Researcher: An arginine on the target sits within reach of both a helix and a loop of the binder, pairing with an aspartate from each. The target is a sigma-70 family RNA polymerase sigma factor from Bacteroidales, with this sequence: MDRHKFIRQLTDYMESHKQQLFRYVCYHVGSAADAEDILHDVYLRMAEGYDASCPVGNMPGYVYRSLFNACVSNARSVRCLSLDSPEVERLISEPSACFEDEFQRVSIMLSGLPETCSEVIRLRIYGSMTFDNIAEVLGVSAATAKRRYYQGLELLRLKYDVL

The starting design is an 84-residue minibinder: GEEEENKIFEKILEITVRDLVEQVLEMFKEGKKLTDKVAFRLQFGFLIAIDKRMDAQGLDMDPEQLEKTLNRHNEVIKKLKKLQ

Co-folded model of the target and the binder:
């Protein structure tokens, strides 16, 4: 695949799935402004770094892996806070005042789970994916994706019930 | 077919919404408040219930059905918050 065809396919994919990609990133990093920057930076890096010797056969998988890696590298605003800090406790405990608070609250709560569980939850709920799509994106079986999803949601329920 | 599968989804969504409403109304009778934290927890329970009911039929929600499910939960919660 030549570079122009790749850039066209990448652009078409990201434009047609913009809302899902944006939502996934917002709830991953806890910030709409950071999410816009991440989406822009990932697009540029993928468009500029395309290597024709390694053709992309799974555009969704490639995009979400790139976004996941970028989100992990950029999670300093949430990961730099101690999960036991008074600032985090207020954020989790207090009523949400705006969408930005919701992004931060969800990002913190998911960060407390095994990463394999939290990623499936993000893809399912915020990426609006079927379990077959998640399996393809992550390179696992649909049964594994389902197990991780239910396991992660049950861990979240136990965390709330204890409180 | 696809039309029959969507009818099953719609019925599951309706039943699960009814269960949610009954659960929250029982909370109100006990003097409990529907806070954002409780609503967030209820959303995960709502998704689990629908996913399990769909799986029991050999079905999985497509992206449109997932969006509808999330939107419907949020609408129901918003209305119930006005009743407290």
């Amino acid at each position: 695949m030549d570079r122009h065809k790749f850039i066209r396919q990448l652009t078409d994919y990201m434009e047609s799935h913009k809302q899902q990609l944006f939502r996934y990133v917002c709830y991953h990093v806890g910030s709409a402004a950071d999410a816009e920057d991440i989406l822009h930076d990932v697009y540029l890096r993928m468009a500029e770094g395309y290597d024709a010797s390694c053709p992309v056969g799974n555009m969704p998988g490639y995009v979400y892996r790139s976004l996941f890696n970028a989100c992990v590298s950029n999670a300093r605003s949430v990961r730099c806070l101690s999960l036991d800090s008074p600032e985090v406790e207020r954020l989790i405990s207090e009523p949400s005042a705006c969408f930005e608070d919701e992004f931060q609250r969800v990002s913190i709560m998911l960060s407390g789970l095994p990463e394999t569980c939290s990623e499936v939850i993000r893809l399912r709920i915020y990426g609006s994916m079927t379990f077959d799509n998640i399996a393809e994106v992550l390179g696992v079986s649909a049964a594994t994706a389902k197990r991780r999803y239910y396991q992660g949601l049950e861990l979240l329920r136990l965390k709330y019930d204890v409180l | 077919g696809e039309e029959e599968e969507n009818k099953i989804f719609e019925k599951i969504l309706e039943i699960t919404v009814r269960d949610l409403v009954e659960q929250v109304l029982e909370m109100f009778k006990e003097g409990k408040k529907l806070t954002d934290k409780v609503a967030f927890r209820l959303q995960f329970g709502f998704l689990i219930a629908i996913d399990k009911r769909m799986d029991a039929q050999g079905l999985d929600m497509d992206p449109e059905q997932l969006e509808k499910t999330l939107n419907r939960h949020n609408e129901v919660i918003k209305k119930l918050k006005k009743l407290q």

Modeller: That arginine is the target's Arg124, and its partners are the binder's Asp51 and Asp60. The binder's second helix supplies most of the interface, joined by the following loop and third helix. All structures and outcomes here come from computation, not measurement.

Researcher: Does mutating the binder's Asp51 to Ile, in the second helix, make a better binder than the start?

Modeller: No, it is predicted to be a poorer one. Asp51 forms a salt bridge with the target's Arg124, hydrogen bonds to Tyr149 and rests against Tyr150. Isoleucine can make neither polar interaction, which probably explains the loss. The variant has no reliable placement on the target, and the start remains the current lead.

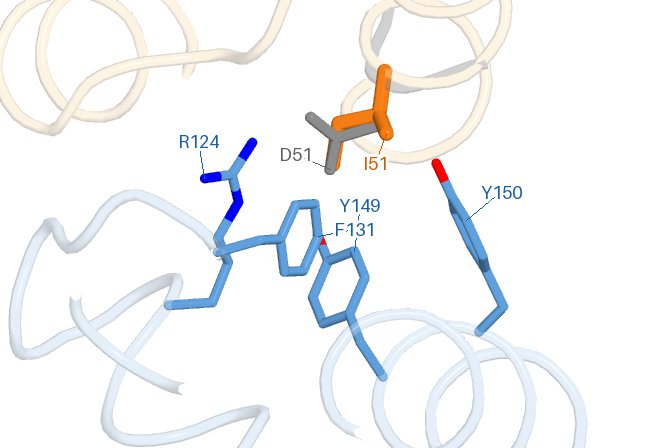
Asp51 to Ile, overlaid on the earlier pose, with the old side chain gray, the new one orange, and target residues Arg124, Phe131, Tyr149 and Tyr150 blue. These views use one predicted model apiece and draw its polar contacts as dashes; only those that persist from model to model count as bonds in the text.

Researcher: Does Glu67 to Gln, in the binder's third helix, retain, exceed or fall short of the current lead's binding?

Modeller: It retains it, by prediction. Glu67 pairs with the target's Arg23 and hydrogen bonds to Ser128, whereas neutral glutamine only grazes Ser128. That charge pair seems dispensable, but nothing is gained, so Glu67 stays.

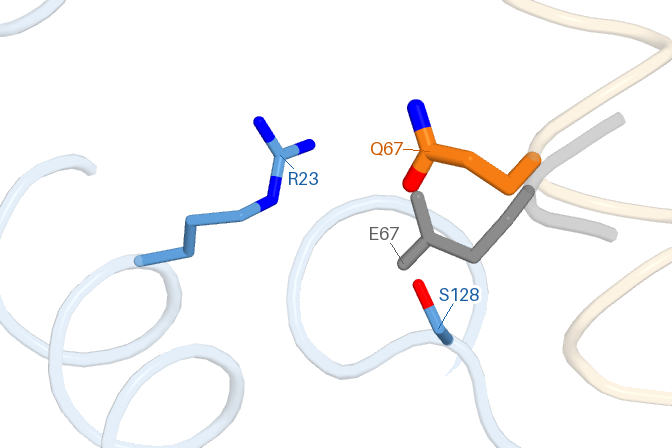
Glu67 to Gln, beside the target's Arg23 and Ser128.

Researcher: Does binding rise after changing Asp51 to Trp?

Modeller: No, predicted binding falls. No dependable bound arrangement emerges. Tryptophan brings a large ring system but no charge for the target's Arg124, and bulk apparently cannot stand in for that pairing.

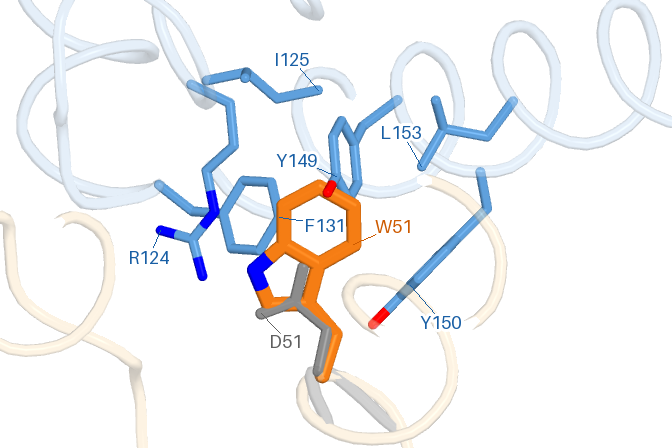
Asp51 to Trp, overlaid on the earlier pose near the target's Arg124, Ile125, Tyr149 and Tyr150.

Researcher: Does Asp55 to Tyr, a turn further along the binder's second helix, leave the target bound more firmly?

Modeller: No, less firmly, as modelled. Asp55 makes a salt bridge with the target's Lys146. With tyrosine the binder's position becomes uncertain, plausibly because the lysine loses its negative partner.

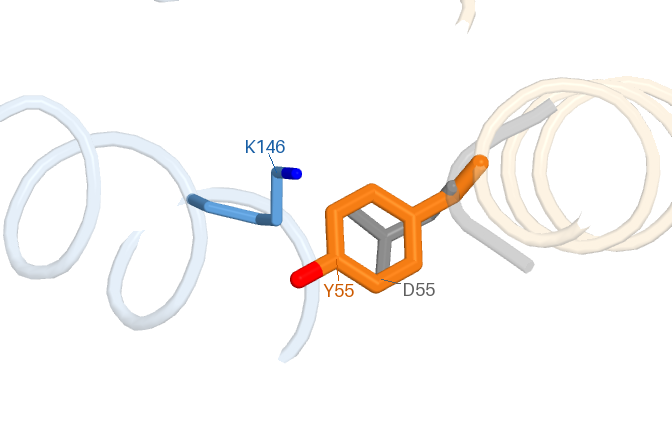
Asp55 to Tyr, with the target's Lys146.

Researcher: Is the version with Asp62 to Ala, in the binder's loop, a better binder?

Modeller: No, the predictions put them on par. Asp62 only brushes the target's Thr130, and alanine has no lasting contact. Elsewhere, binder Asp36 loses its hydrogen bond to the backbone of target Ser96, and binder Leu70 leaves target Ile125, at no evident cost. The current lead is unchanged.

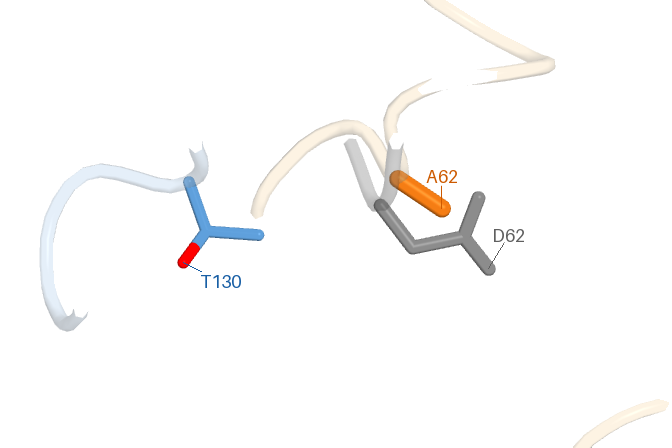
Asp62 to Ala, near the target's Thr130.

Researcher: Does Asp55 to Thr match, exceed or fall short of the current lead?

Modeller: Its computed binding falls short. The complex is too uncertain to assign new contacts. Threonine is small and polar, yet it fares poorly as tyrosine does, suggesting that what matters opposite the target's Lys146 is the negative charge.

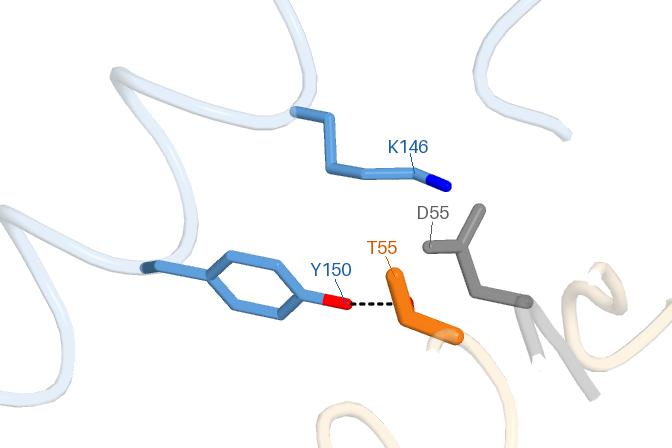
Asp55 to Thr, with the target's Lys146 and Tyr150.

Researcher: Does binding go up with Asp51 to Ala?

Modeller: No, it is expected to drop. Alanine removes the carboxylate that engages the target's Arg124 and Tyr149, and the binder finds no convincing fit. Since alanine is small, crowding alone is unlikely to explain the losses at this position.

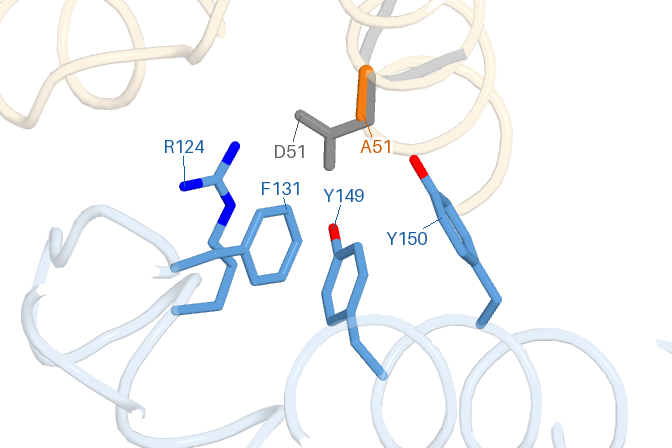
Asp51 to Ala, overlaid on the earlier pose among the target's Arg124, Phe131, Tyr149 and Tyr150.

Researcher: Is the target held more firmly after Asp51 to Met?

Modeller: No, the predicted hold is weaker. Methionine is flexible and could adapt to the nearby aromatic rings, but no trustworthy placement results. Flexibility seems not to compensate for the missing salt bridge and hydrogen bond.

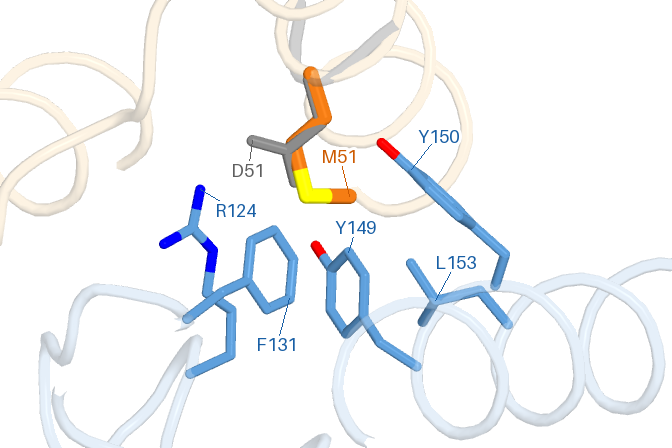
Asp51 to Met, overlaid on the earlier pose beside the target's Arg124, Tyr149, Tyr150 and Leu153.

Researcher: Does Asp51 to Tyr give a better binder?

Modeller: No, a poorer one, as computed. Its placement is also unresolved. Tyrosine's hydroxyl can hydrogen bond but lacks the charge to complement the target's Arg124. Together, these substitutions point to a need for a compact acidic group, and the start is still the current lead.

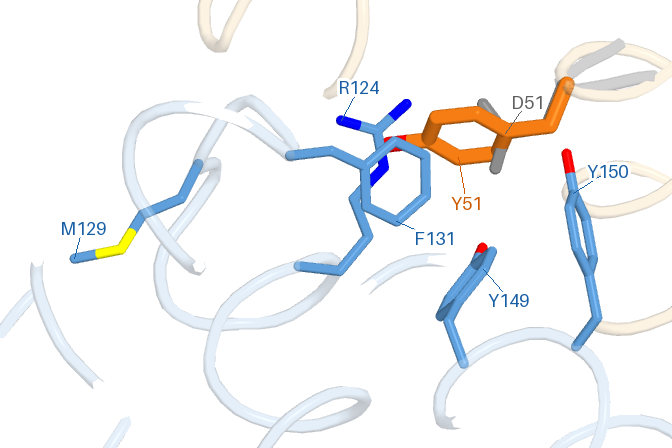
Asp51 to Tyr, overlaid on the earlier pose near the target's Arg124, Met129, Tyr149 and Tyr150.

Researcher: With Leu66 to Glu, in the binder's third helix, does binding equal, surpass or trail the current lead's?

Modeller: It is predicted to trail. Leu66 nestles against the target's Arg124 and the loop residues Ser128 and Met129. Glutamate might seem a natural neighbour for arginine, but the variant has no well-defined bound position. This spot probably needs nonpolar packing, so leucine stays.

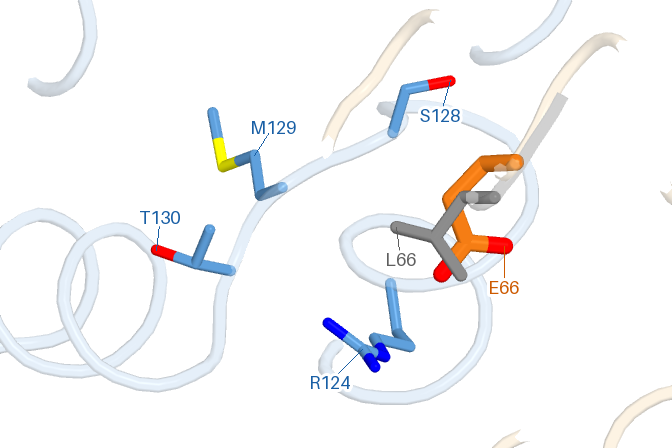
Leu66 to Glu, with the target's Arg124, Ser128, Met129 and Thr130.

Researcher: Does binding rise after Phe40 to Ile, in the binder's second helix?

Modeller: Yes, predicted binding rises sharply. Phenylalanine lies against the target's Val106 and Met109. Isoleucine keeps those contacts and also meets Glu102 and Arg105, so its smaller, branched shape may sit better against that target helix. Elsewhere, binder Glu67 gains a hydrogen bond to target Gln20, while binder Asp36 parts from target Pro95. This variant becomes the current lead.

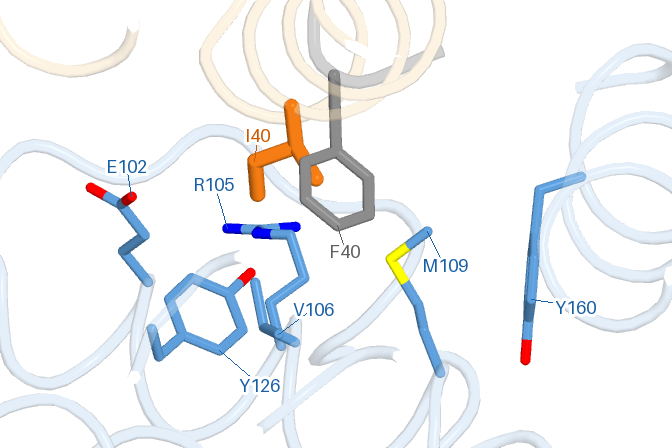
Phe40 to Ile, with the target's Glu102, Arg105, Val106 and Met109.

Researcher: Does adding Arg41 to Leu, at the neighbouring binder position, hold the target more firmly?

Modeller: Yes, far more firmly, as modelled. In the starting design Arg41 forms a salt bridge with the target's Asp161, but in the current lead it only skims that residue and Tyr160. Leucine settles against the target's Tyr160 and Val162, and binder Leu42 now meets target Leu163. A nonpolar side chain likely suits this largely hydrophobic stretch better than a loosely engaged charge. Leu41 is carried forward with Ile40.

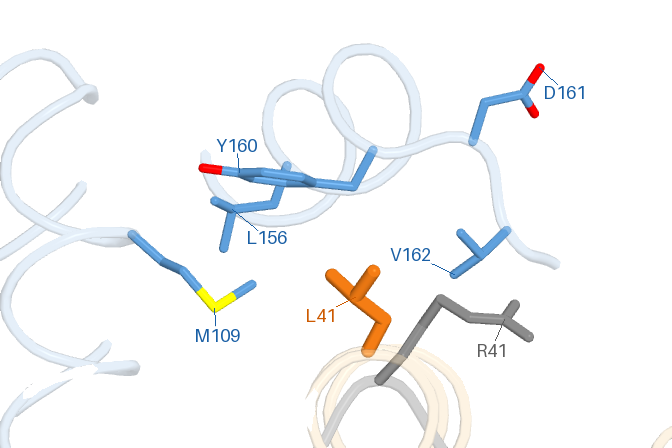
Arg41 to Leu, beside the target's Met109, Tyr160, Asp161 and Val162.

Researcher: Does Leu47 to Phe, in the same helix, make a better binder than the current lead?

Modeller: Yes, it is the better binder by prediction. Both side chains press on the target's Ile125, and the broader ring may cover it more fully. Binder Gln43 also gains a hydrogen bond to target Tyr126, and binder Leu70 shifts from Ile125 to target Arg23, so the benefit could be partly indirect. Phe47 joins the current lead at this step.

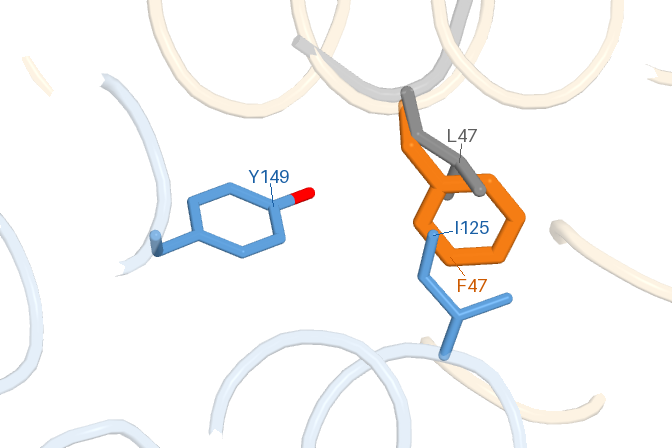
Leu47 to Phe, with the target's Ile125 and Tyr149.

Researcher: Does Lys37 to Thr, early in the binder's second helix, retain, exceed or fall short of that binding?

Modeller: It is expected to retain it. Lysine leans on the target's Tyr160, while threonine instead hydrogen bonds to Arg105, and binder Glu67 loses its packing against target Ser128. The exchange appears roughly even, and Lys37 stays.

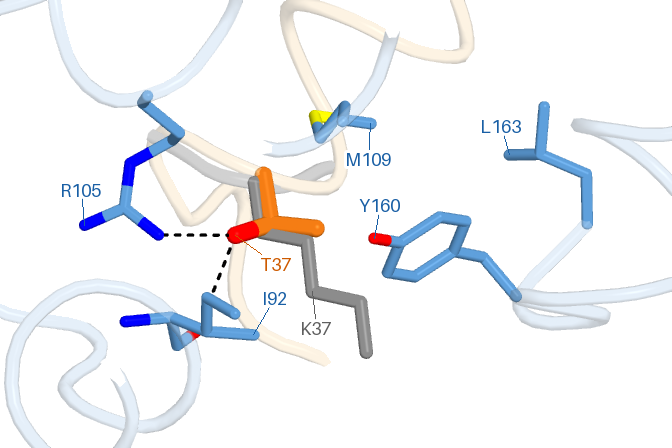
Lys37 to Thr, near the target's Arg105, Met109 and Tyr160.

Researcher: Does binding increase with Asp62 to Thr in the binder's loop?

Modeller: No, computed binding stays flat. Threonine, like aspartate, makes only glancing contact with the target's Thr130. Binder Pro63 comes to rest on Thr130 without clear benefit, so this step is not carried forward.

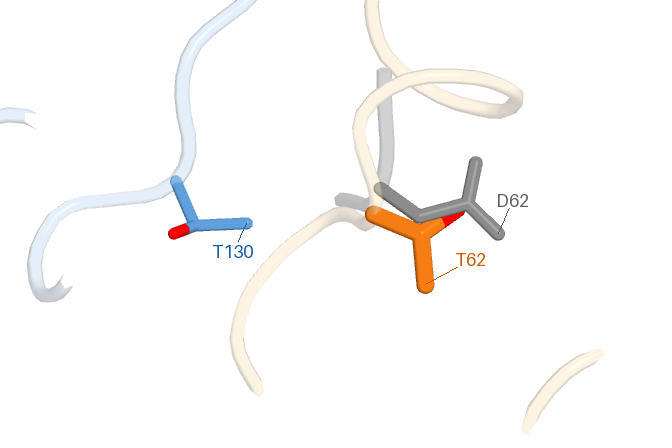
Asp62 to Thr, beside the target's Thr130.

Researcher: Which design ranks best overall?

Modeller: The one combining Phe40 to Ile, Arg41 to Leu and Leu47 to Phe. It is predicted to bind far better than the start, with a confidently modelled interface. Its sequence is: GEEEENKIFEKILEITVRDLVEQVLEMFKEGKKLTDKVAILLQFGFFIAIDKRMDAQGLDMDPEQLEKTLNRHNEVIKKLKKLQ

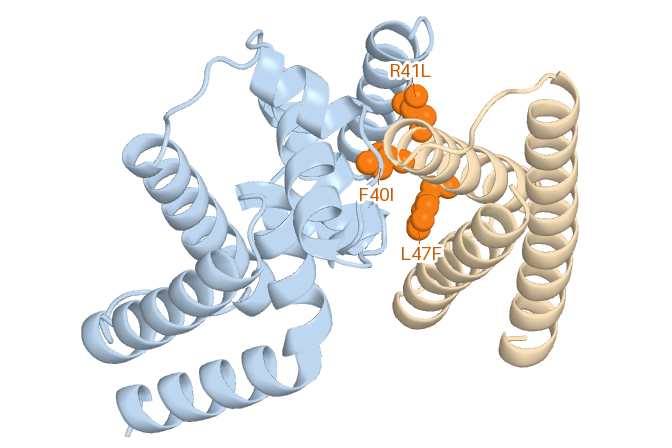
The whole final complex, with the target pale blue, the binder pale orange, and side chains that differ from the start as orange spheres.

Researcher: What does this target want from a binder?

Modeller: The predictions favor a second helix with a hydrophobic face followed by acidic residues. On that face they prefer branched Ile40 against the target's Arg105, Val106 and Met109, nonpolar Leu41 against Met109 and Tyr160, and aromatic Phe47 against Ile125. The binder's Phe44 and Ile48 extend the face over target Leu153, though no mutation tests them.

They also favor keeping binder Asp51 opposite the target's Arg124 and Tyr149, binder Asp55 opposite Lys146, and binder Leu66 against Arg124, Ser128 and Met129. The binder's Asp60 shares that arginine but is untested, while positions 37, 62 and 67 tolerate the substitutions tried without gain. The changes to avoid, by these predictions, are removing the negative charge at 51 or 55 and introducing one at 66.